# Side-chain swaps in a nanobody against a winged helix-turn-helix regulator

The target is a winged helix-turn-helix transcriptional regulator from Streptomyces.

Target sequence: MPERCPDPHTPRAPYMRVLDALTADIRAGKFAQGERIPSEAELCERHKVARETARRAVRVLRERGLVVTEWGKGTFVAGPAERGEDEHQDE

Starting nanobody, numbered sequentially along the chain: EVQLVESGGGLVQPGGSLRLSCAASGRTSDIDEMAWYRQAPGKGRELVAGITYDGLTSYADSVKGRFTISRDNAKNTLYLQMNSLRPEDTAVYYCVALIFKVGGRSPTDQVISSYWGQGTLVTVSS

Structure prediction before any mutation:
């Protein structure tokens, strides 16, 4: 696990801000194992980044094994395979 | 919005192959996931295969090992390679684009918009 704080004199790429925020939320338990994280569209709106930036952040989370993505359902915090999934739609 | 045009359907004998294409136009940068659905005569539409933006795939059991979905994000094109075709694969095949929208109530809410093409007919017959 990375332990260093970002150097305030070195600019961070925008995707790293999103990545670090989501990683911190997952580590803090804001999203339980098997829980859906915000969509890439929601990350764009929340962090004021381009869609490709949010996609890159989520891709890195997936490569690190922190999340899994299922077609048609979204992206979920990784963990033991027996977790259930919820779907929600607003009308 | 998003427009989808399928091509590549036709008549083929059992055991044959076809490759379907779907060209997306309009606001294609918003497309999150894409899929192929099919509808046989007198039946409902069913999912055949889906693919995420980064290339993760899902297949109906009936087509696993025979069909391969792929997408080219630079060309905004979705493909379905159909091998070892059987008469039960006869159907109109639809390209579908999914756009995940902001749900508006909580960060885990999800609203999904779908856009459908007009379909391309695949007939598998002797």

The structures and binding effects described here all come from computation, and none has been measured.

## Gln110 to Asn

The binder's Gln110, in the CDR3 loop, rests against the target's Arg36 and hydrogen-bonds to it. As far as predicted binding goes, Gln110 to Asn is detrimental. The candidate has no reliable bound arrangement. Asn keeps the amide but is one carbon shorter, so it may fall short of Arg36. The starting sequence remains the best design so far.

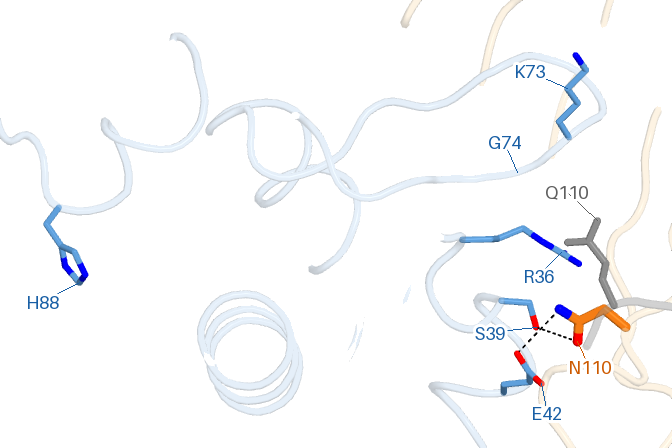
Gln110 to Asn, with the old side chain in gray, the new one in orange, and target residues including Arg36, Ser39 and Glu42 in blue. The close-ups each come from a single predicted structure, whose polar contacts are dashed; the description keeps to bonds found in a majority of the models.

## Asp109 to Ser

Next door in CDR3, Asp109 makes no lasting contact with the target. The predicted affinity with Ser shows no real departure from the best design so far. Ser finds no steady partner either, which suggests that this side chain contributes little. Asp109 stays.

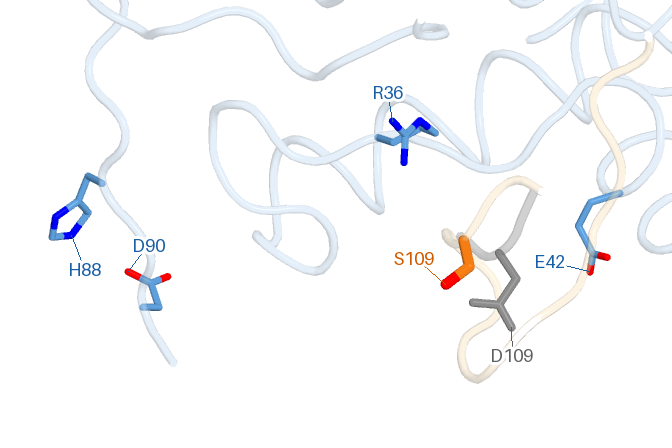
Asp109 to Ser, shown with the target's Arg36, Glu42, His88 and Asp90.

## Lys101 to Glu

Lys101, also in CDR3, only grazes the target's Ala41. According to the prediction, Lys101 to Glu makes the binder far better at holding the target.

Glu101 merely brushes the target's Ser39 and Ala41, while the binder's Ile51 gains a backbone hydrogen bond to the target's Trp71. Such small changes hardly explain so large an effect. Charge acts at a distance, however, and a negative side chain may suit the nearby start of a target helix, where the backbone carries partial positive charge. Glu101 is carried forward.

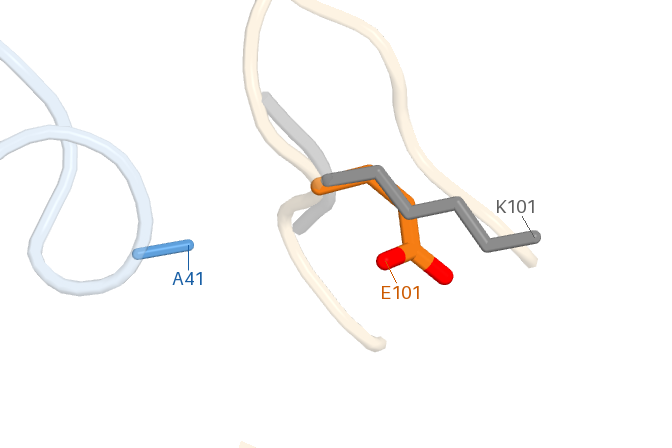
Lys101 to Glu, shown with the target's Ala41.

## Asp54 to Glu

In CDR2, Asp54 lies against the target's Arg59 and forms salt bridges with Arg59 and Arg62. The Glu variant is predicted to bind worse.

Glu54 holds on to Arg59 but loses Arg62. The binder's Ile51 also loses its bond to the target's Trp71, although binder Thr108 now meets target Phe31. With the charge unchanged, the likely problem is length: Asp seems to place its carboxylate where both arginines can reach it. Asp54 stays.

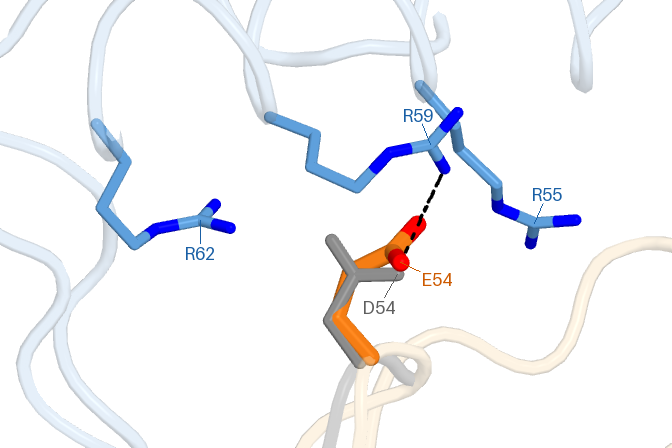
Asp54 to Glu, shown with the target's Arg55, Arg59 and Arg62.

## Asp32 to His

Asp32, in CDR1, forms salt bridges with the target's Arg51 and Arg55 but also sits near the like charge of its Glu40. Once His is introduced, the modelled interaction weakens sharply, and no dependable complex emerges. His is mostly uncharged, so losing the salt bridges probably costs much more than relieving the repulsion gains. Asp32 is kept.

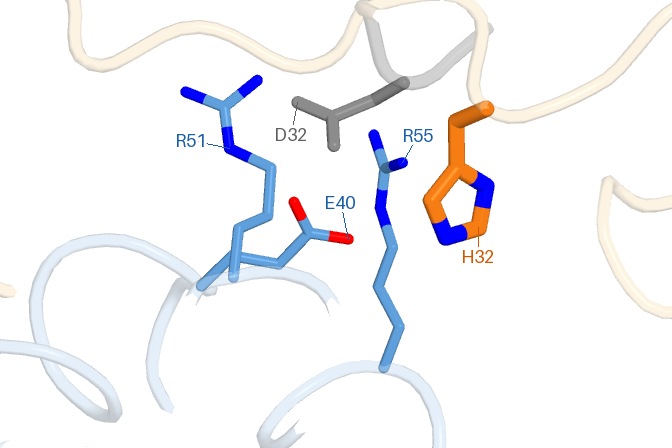
Asp32 to His, shown with the target's Glu40, Arg51 and Arg55.

## Glu33 to Val

Glu33, in CDR1, leans on the target's Trp71 and hydrogen-bonds to the backbone of Gly72 in the same target loop. For predicted binding, Glu33 to Val is strongly detrimental. The binder's placement becomes uncertain. Val could offer the ring a nonpolar surface, but its side chain cannot hydrogen-bond, which may be the decisive loss. The swap is dropped.

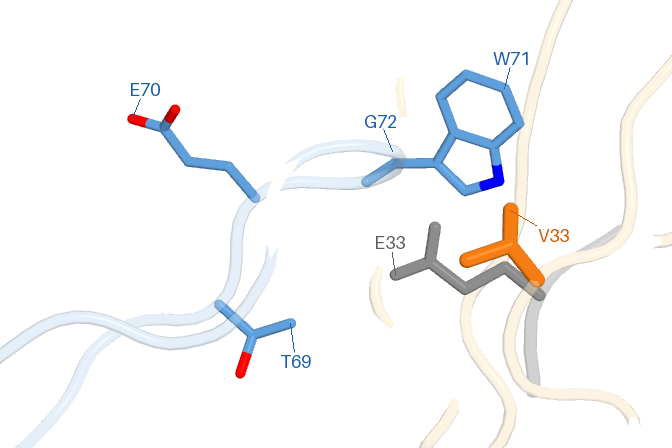
Glu33 to Val, overlaid on the earlier design's pose, with the target's Thr69, Glu70, Trp71 and Gly72.

## Glu33 to Ile

This candidate puts Ile in place of the same Glu33, beside the target's Trp71 and Gly72. Computed affinity shows a steep decline from the best design so far. Again there is no trustworthy bound structure, so a larger nonpolar surface apparently cannot stand in for the carboxylate. Ile is set aside.

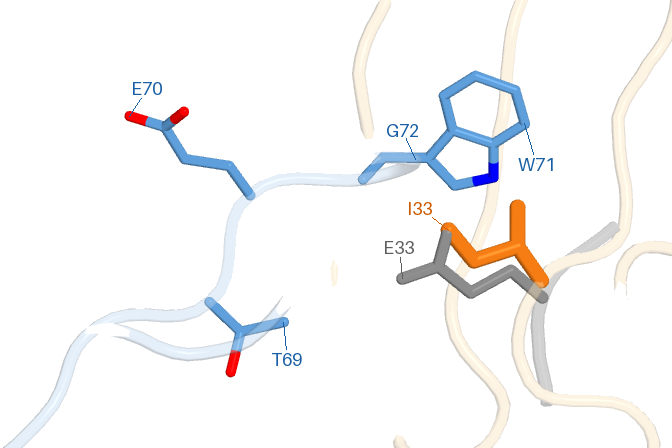
Glu33 to Ile, overlaid on the earlier design's pose, with the target's Thr69 through Gly72.

## Met34 to Val

Met34, in CDR1, makes a backbone hydrogen bond to the target's Trp71. According to the prediction, Val makes the binder much worse at holding the target.

Val34 only skims Trp71, and backbone bonds from binder Ile51 to target Trp71 and from binder Gly103 to target Glu42 disappear. A backbone contact can still depend on the side chain: Val branches close to the main chain and may shift it. Met34 stays.

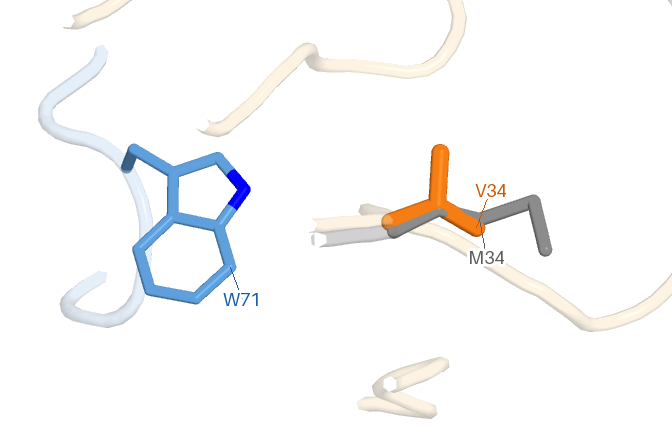
Met34 to Val, shown with the target's Trp71.

## Ala35 to Phe

Ala35, at the end of CDR1, sets its methyl group against the target's Trp71. The Phe variant is expected to bind far worse, and it cannot be placed on the target with confidence. The added ring probably fills space that Trp71 needs. Ala35 is retained.

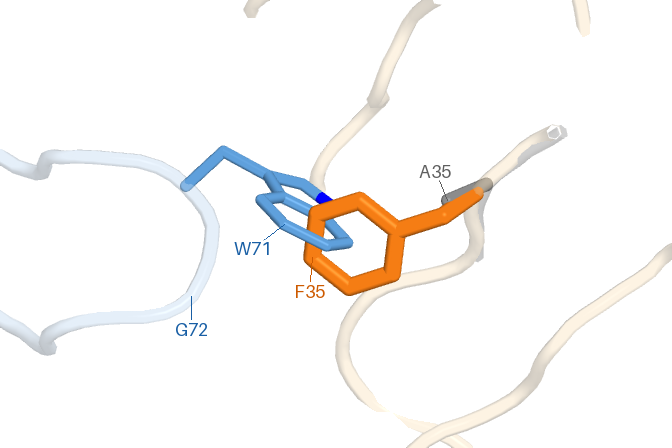
Ala35 to Phe, overlaid on the earlier design's pose, with the target's Trp71 and Gly72.

## Glu33 to Asp

Here the binder's Glu33, which touches the target's Trp71 and bonds to its Gly72 backbone, is shortened by one carbon. Once Asp is introduced, the predicted interaction strengthens.

Asp33 keeps those contacts, although backbone bonds from binder Ile51 to target Trp71 and from binder Phe100 to target Arg51 are lost. The contacts alone do not account for the gain. Perhaps a shorter, less flexible acid gives up less freedom on binding. Asp33 joins Glu101 in the best design so far.

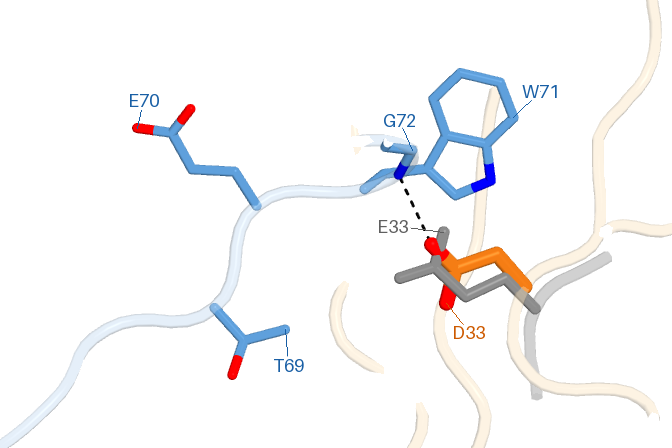
Glu33 to Asp, shown with the target's Thr69, Glu70, Trp71 and Gly72.

## Asp33 to Tyr

The binder's new Asp33 sits against the target's Trp71 and bonds to its Gly72 backbone. As far as computed binding goes, Asp33 to Tyr is highly detrimental. No convincing complex results. Aromatic rings often pair well with tryptophan, but Tyr lacks the carboxylate and may also be too bulky here. Asp33 stays.

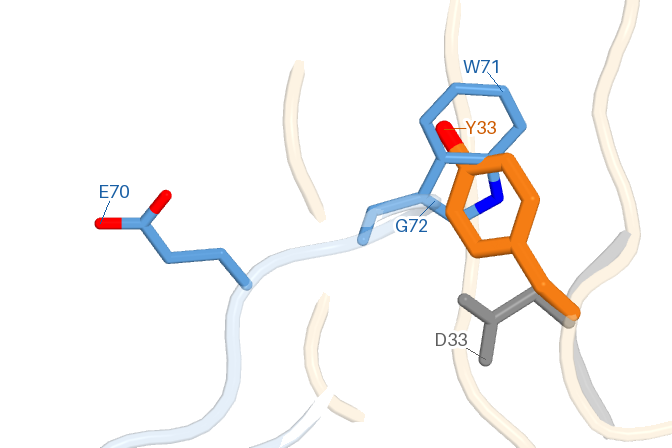
Asp33 to Tyr, overlaid on the earlier design's pose, with the target's Glu70, Trp71 and Gly72.

## Ser58 to Lys

Ser58, in CDR2, makes only glancing contact with the target's Trp71. Predicted affinity with Lys is an improvement over the best design so far.

Lys58 lies against Trp71, and the backbone bond from binder Phe100 to target Arg51 returns. Lysine carries its charge at the end of a long hydrocarbon stem, which probably covers a part of the ring that Ser cannot reach. Lys58 is carried forward with Asp33 and Glu101.

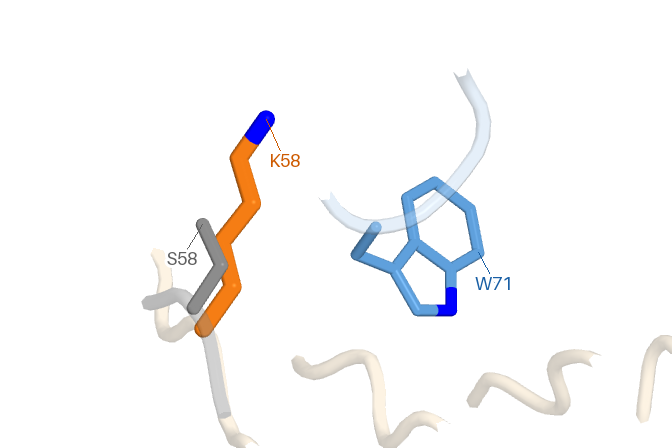
Ser58 to Lys, shown with the target's Trp71.

## Ser29 to Ile

Ser29, in CDR1, makes a backbone hydrogen bond to the target's Arg55. The prediction is that Ile leaves the binder far less able to hold the target. Its bound position is unresolved, so contacts offer no explanation. A bulky, branched residue may disturb the loop shape that presents the backbone to Arg55. Ser29 is kept.

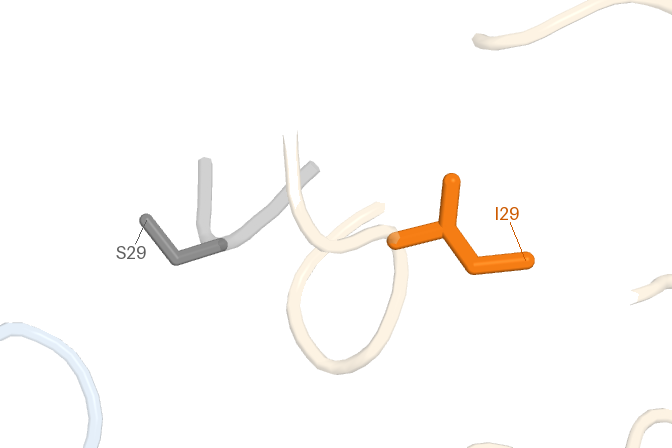
Ser29 to Ile, overlaid on the earlier design's pose, with no target residue near enough to be drawn.

## Pro107 to Gln

Pro107, in CDR3, lightly touches the target's Pro38, Glu42 and Arg46. The Gln variant is predicted to bind about the same.

Gln107 gains a hydrogen bond to the target's Glu35 and a backbone bond to its Arg36, while binder Phe100 loses its bond to target Arg51. That loss, or the loss of proline's stiffness, may offset the gains. Pro107 stays.

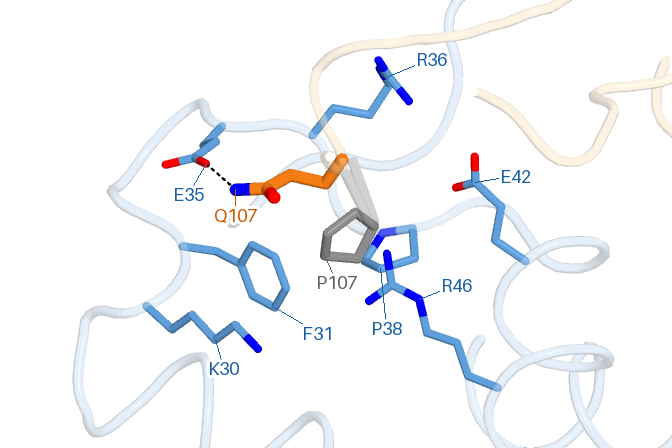
Pro107 to Gln, shown with target residues including Glu35, Arg36, Pro38, Glu42 and Arg46.

## Leu98 to Asp

Leu98, in CDR3, presses against the target's Trp71. Once Asp is introduced, the computed interaction weakens greatly, leaving no well-defined binding mode. The swap removes nonpolar surface and probably puts a charge where water cannot easily reach it. Leu98 is retained.

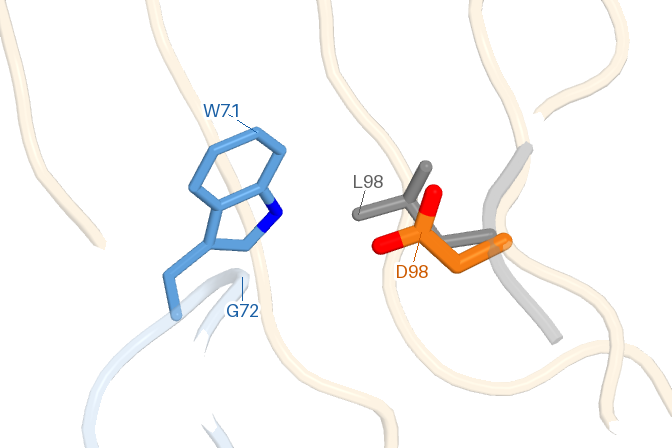
Leu98 to Asp, overlaid on the earlier design's pose, with the target's Trp71 and Gly72.

## Phe100 to Tyr

Phe100, in CDR3, lies over the target's Gly72 and Gly74 and makes a backbone hydrogen bond to its Arg51. For predicted binding, Phe100 to Tyr is essentially neutral.

Tyr keeps these contacts and adds hydrogen bonds to the target backbone at Gly72 and Lys73. A hydroxyl must give up bonds with water to make new ones, so the exchange may be roughly even. Phe100 stays.

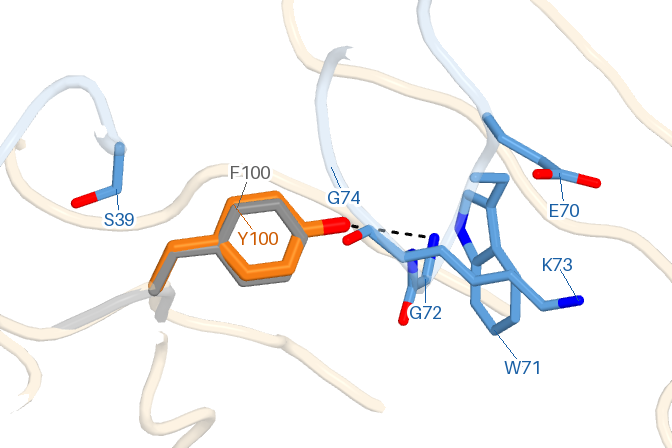
Phe100 to Tyr, shown with target residues including Trp71, Gly72, Lys73 and Gly74.

## Gly50 to Ile

Gly50, in CDR2, just reaches the target's Trp71. Expected affinity with Ile shows a large decline from the best design so far. The candidate has no assured position on the target. Glycine's value here may be the room it leaves for the tryptophan ring. Gly50 is kept.

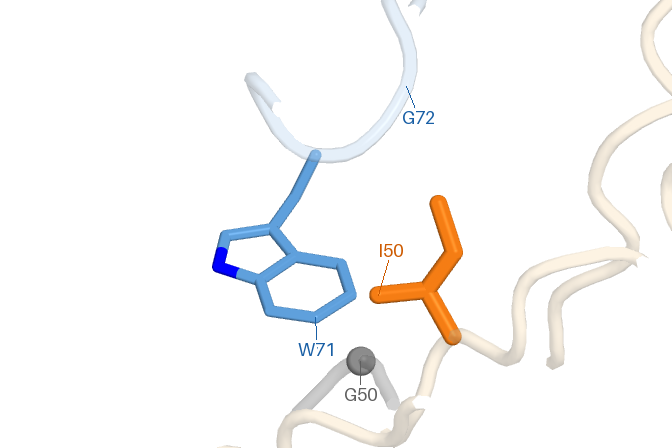
Gly50 to Ile, shown with the target's Trp71 and Gly72.

## Gly103 to Ile

Gly103, in CDR3, is in faint contact with the target's Glu42. According to the prediction, Ile makes the binder worse at holding the target.

Ile103 finds no stable partner. Elsewhere, binder Asp32 loses its salt bridge to target Arg55, binder Asp54 its packing against target Arg59, and binder Phe100 its backbone bond to target Arg51. These scattered losses suggest that restricting the loop shifts the whole binder. Gly103 stays.

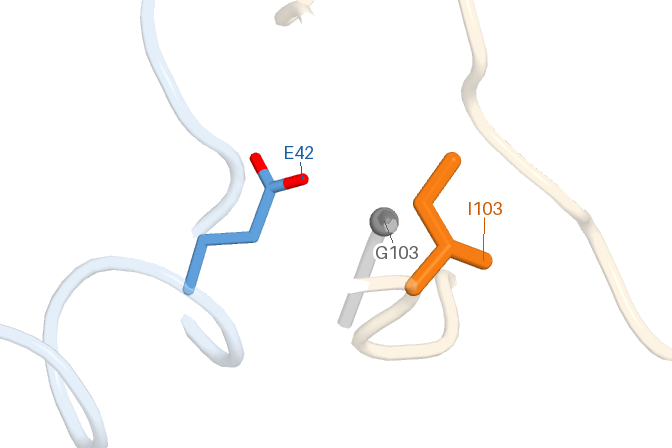
Gly103 to Ile, shown with the target's Glu42.

## Asp33 to Ser

This candidate puts a small, uncharged polar residue in place of the binder's Asp33, the partner of the target's Trp71 and Gly72. The Ser variant is predicted to bind far worse, with no reliable bound structure. Since Val, Ile and Tyr also fare poorly, the position appears to need a carboxylate, and small size or polarity alone is not enough. Asp33 remains.

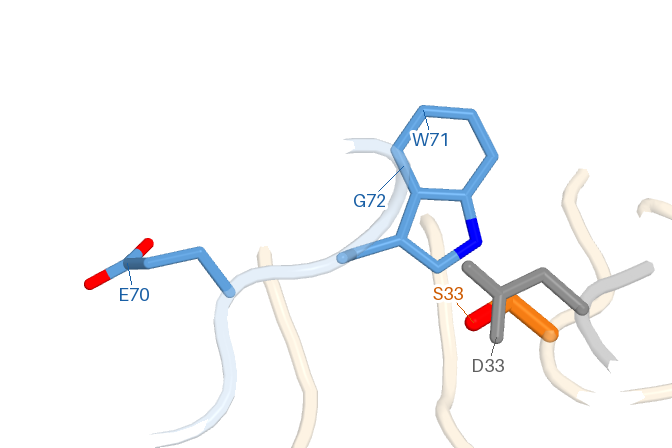
Asp33 to Ser, shown with the target's Glu70, Trp71 and Gly72.

## The design with Glu33 to Asp, Ser58 to Lys and Lys101 to Glu

The best design overall carries these three swaps. It is predicted to bind far better than the starting sequence, and its interface is modelled with confidence.

Final sequence: EVQLVESGGGLVQPGGSLRLSCAASGRTSDIDDMAWYRQAPGKGRELVAGITYDGLTKYADSVKGRFTISRDNAKNTLYLQMNSLRPEDTAVYYCVALIFEVGGRSPTDQVISSYWGQGTLVTVSS

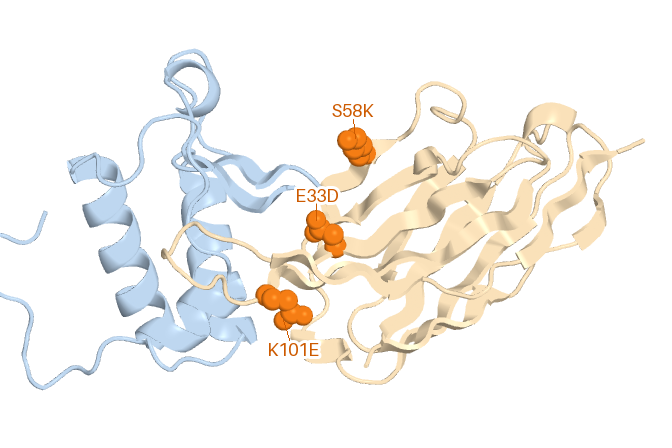
The whole final complex, with the target in pale blue, the binder in pale orange, and the binder's changed side chains, Asp33, Lys58 and Glu101, as orange spheres.

## What this target wants from a binder

The predictions favor a close fit around the target's Trp71. The binder's Asp33, Ala35, Tyr37, Leu47, Thr52, Lys58 and Leu98 surround it, and Met34 adds a backbone hydrogen bond. Among the residues tried, the preferences are an acid at binder position 33 (Asp over Glu), Met at 34, small residues at 35 and 50, the longer Lys at 58 and nonpolar Leu at 98.

They also favor acids facing the target's helical arginines. Binder Asp30 pairs with Arg51, Asp32 with Arg51 and Arg55, and Asp54 with Arg59 and Arg62, where the shorter acid is preferred. In CDR3, they favor Gln over Asn at 110, beside the target's Arg36, and strongly favor Glu over Lys at 101 despite its slight contact.

The predictions argue against removing the acids at binder positions 32 and 33, crowding the target's Trp71, or putting branched side chains in place of the binder's Ser29, Met34, Gly50 or Gly103. Extra hydrogen bonds from binder positions 100 and 107 bring no clear predicted gain, so preserving fit and charge pairing appears to matter more than adding bonds.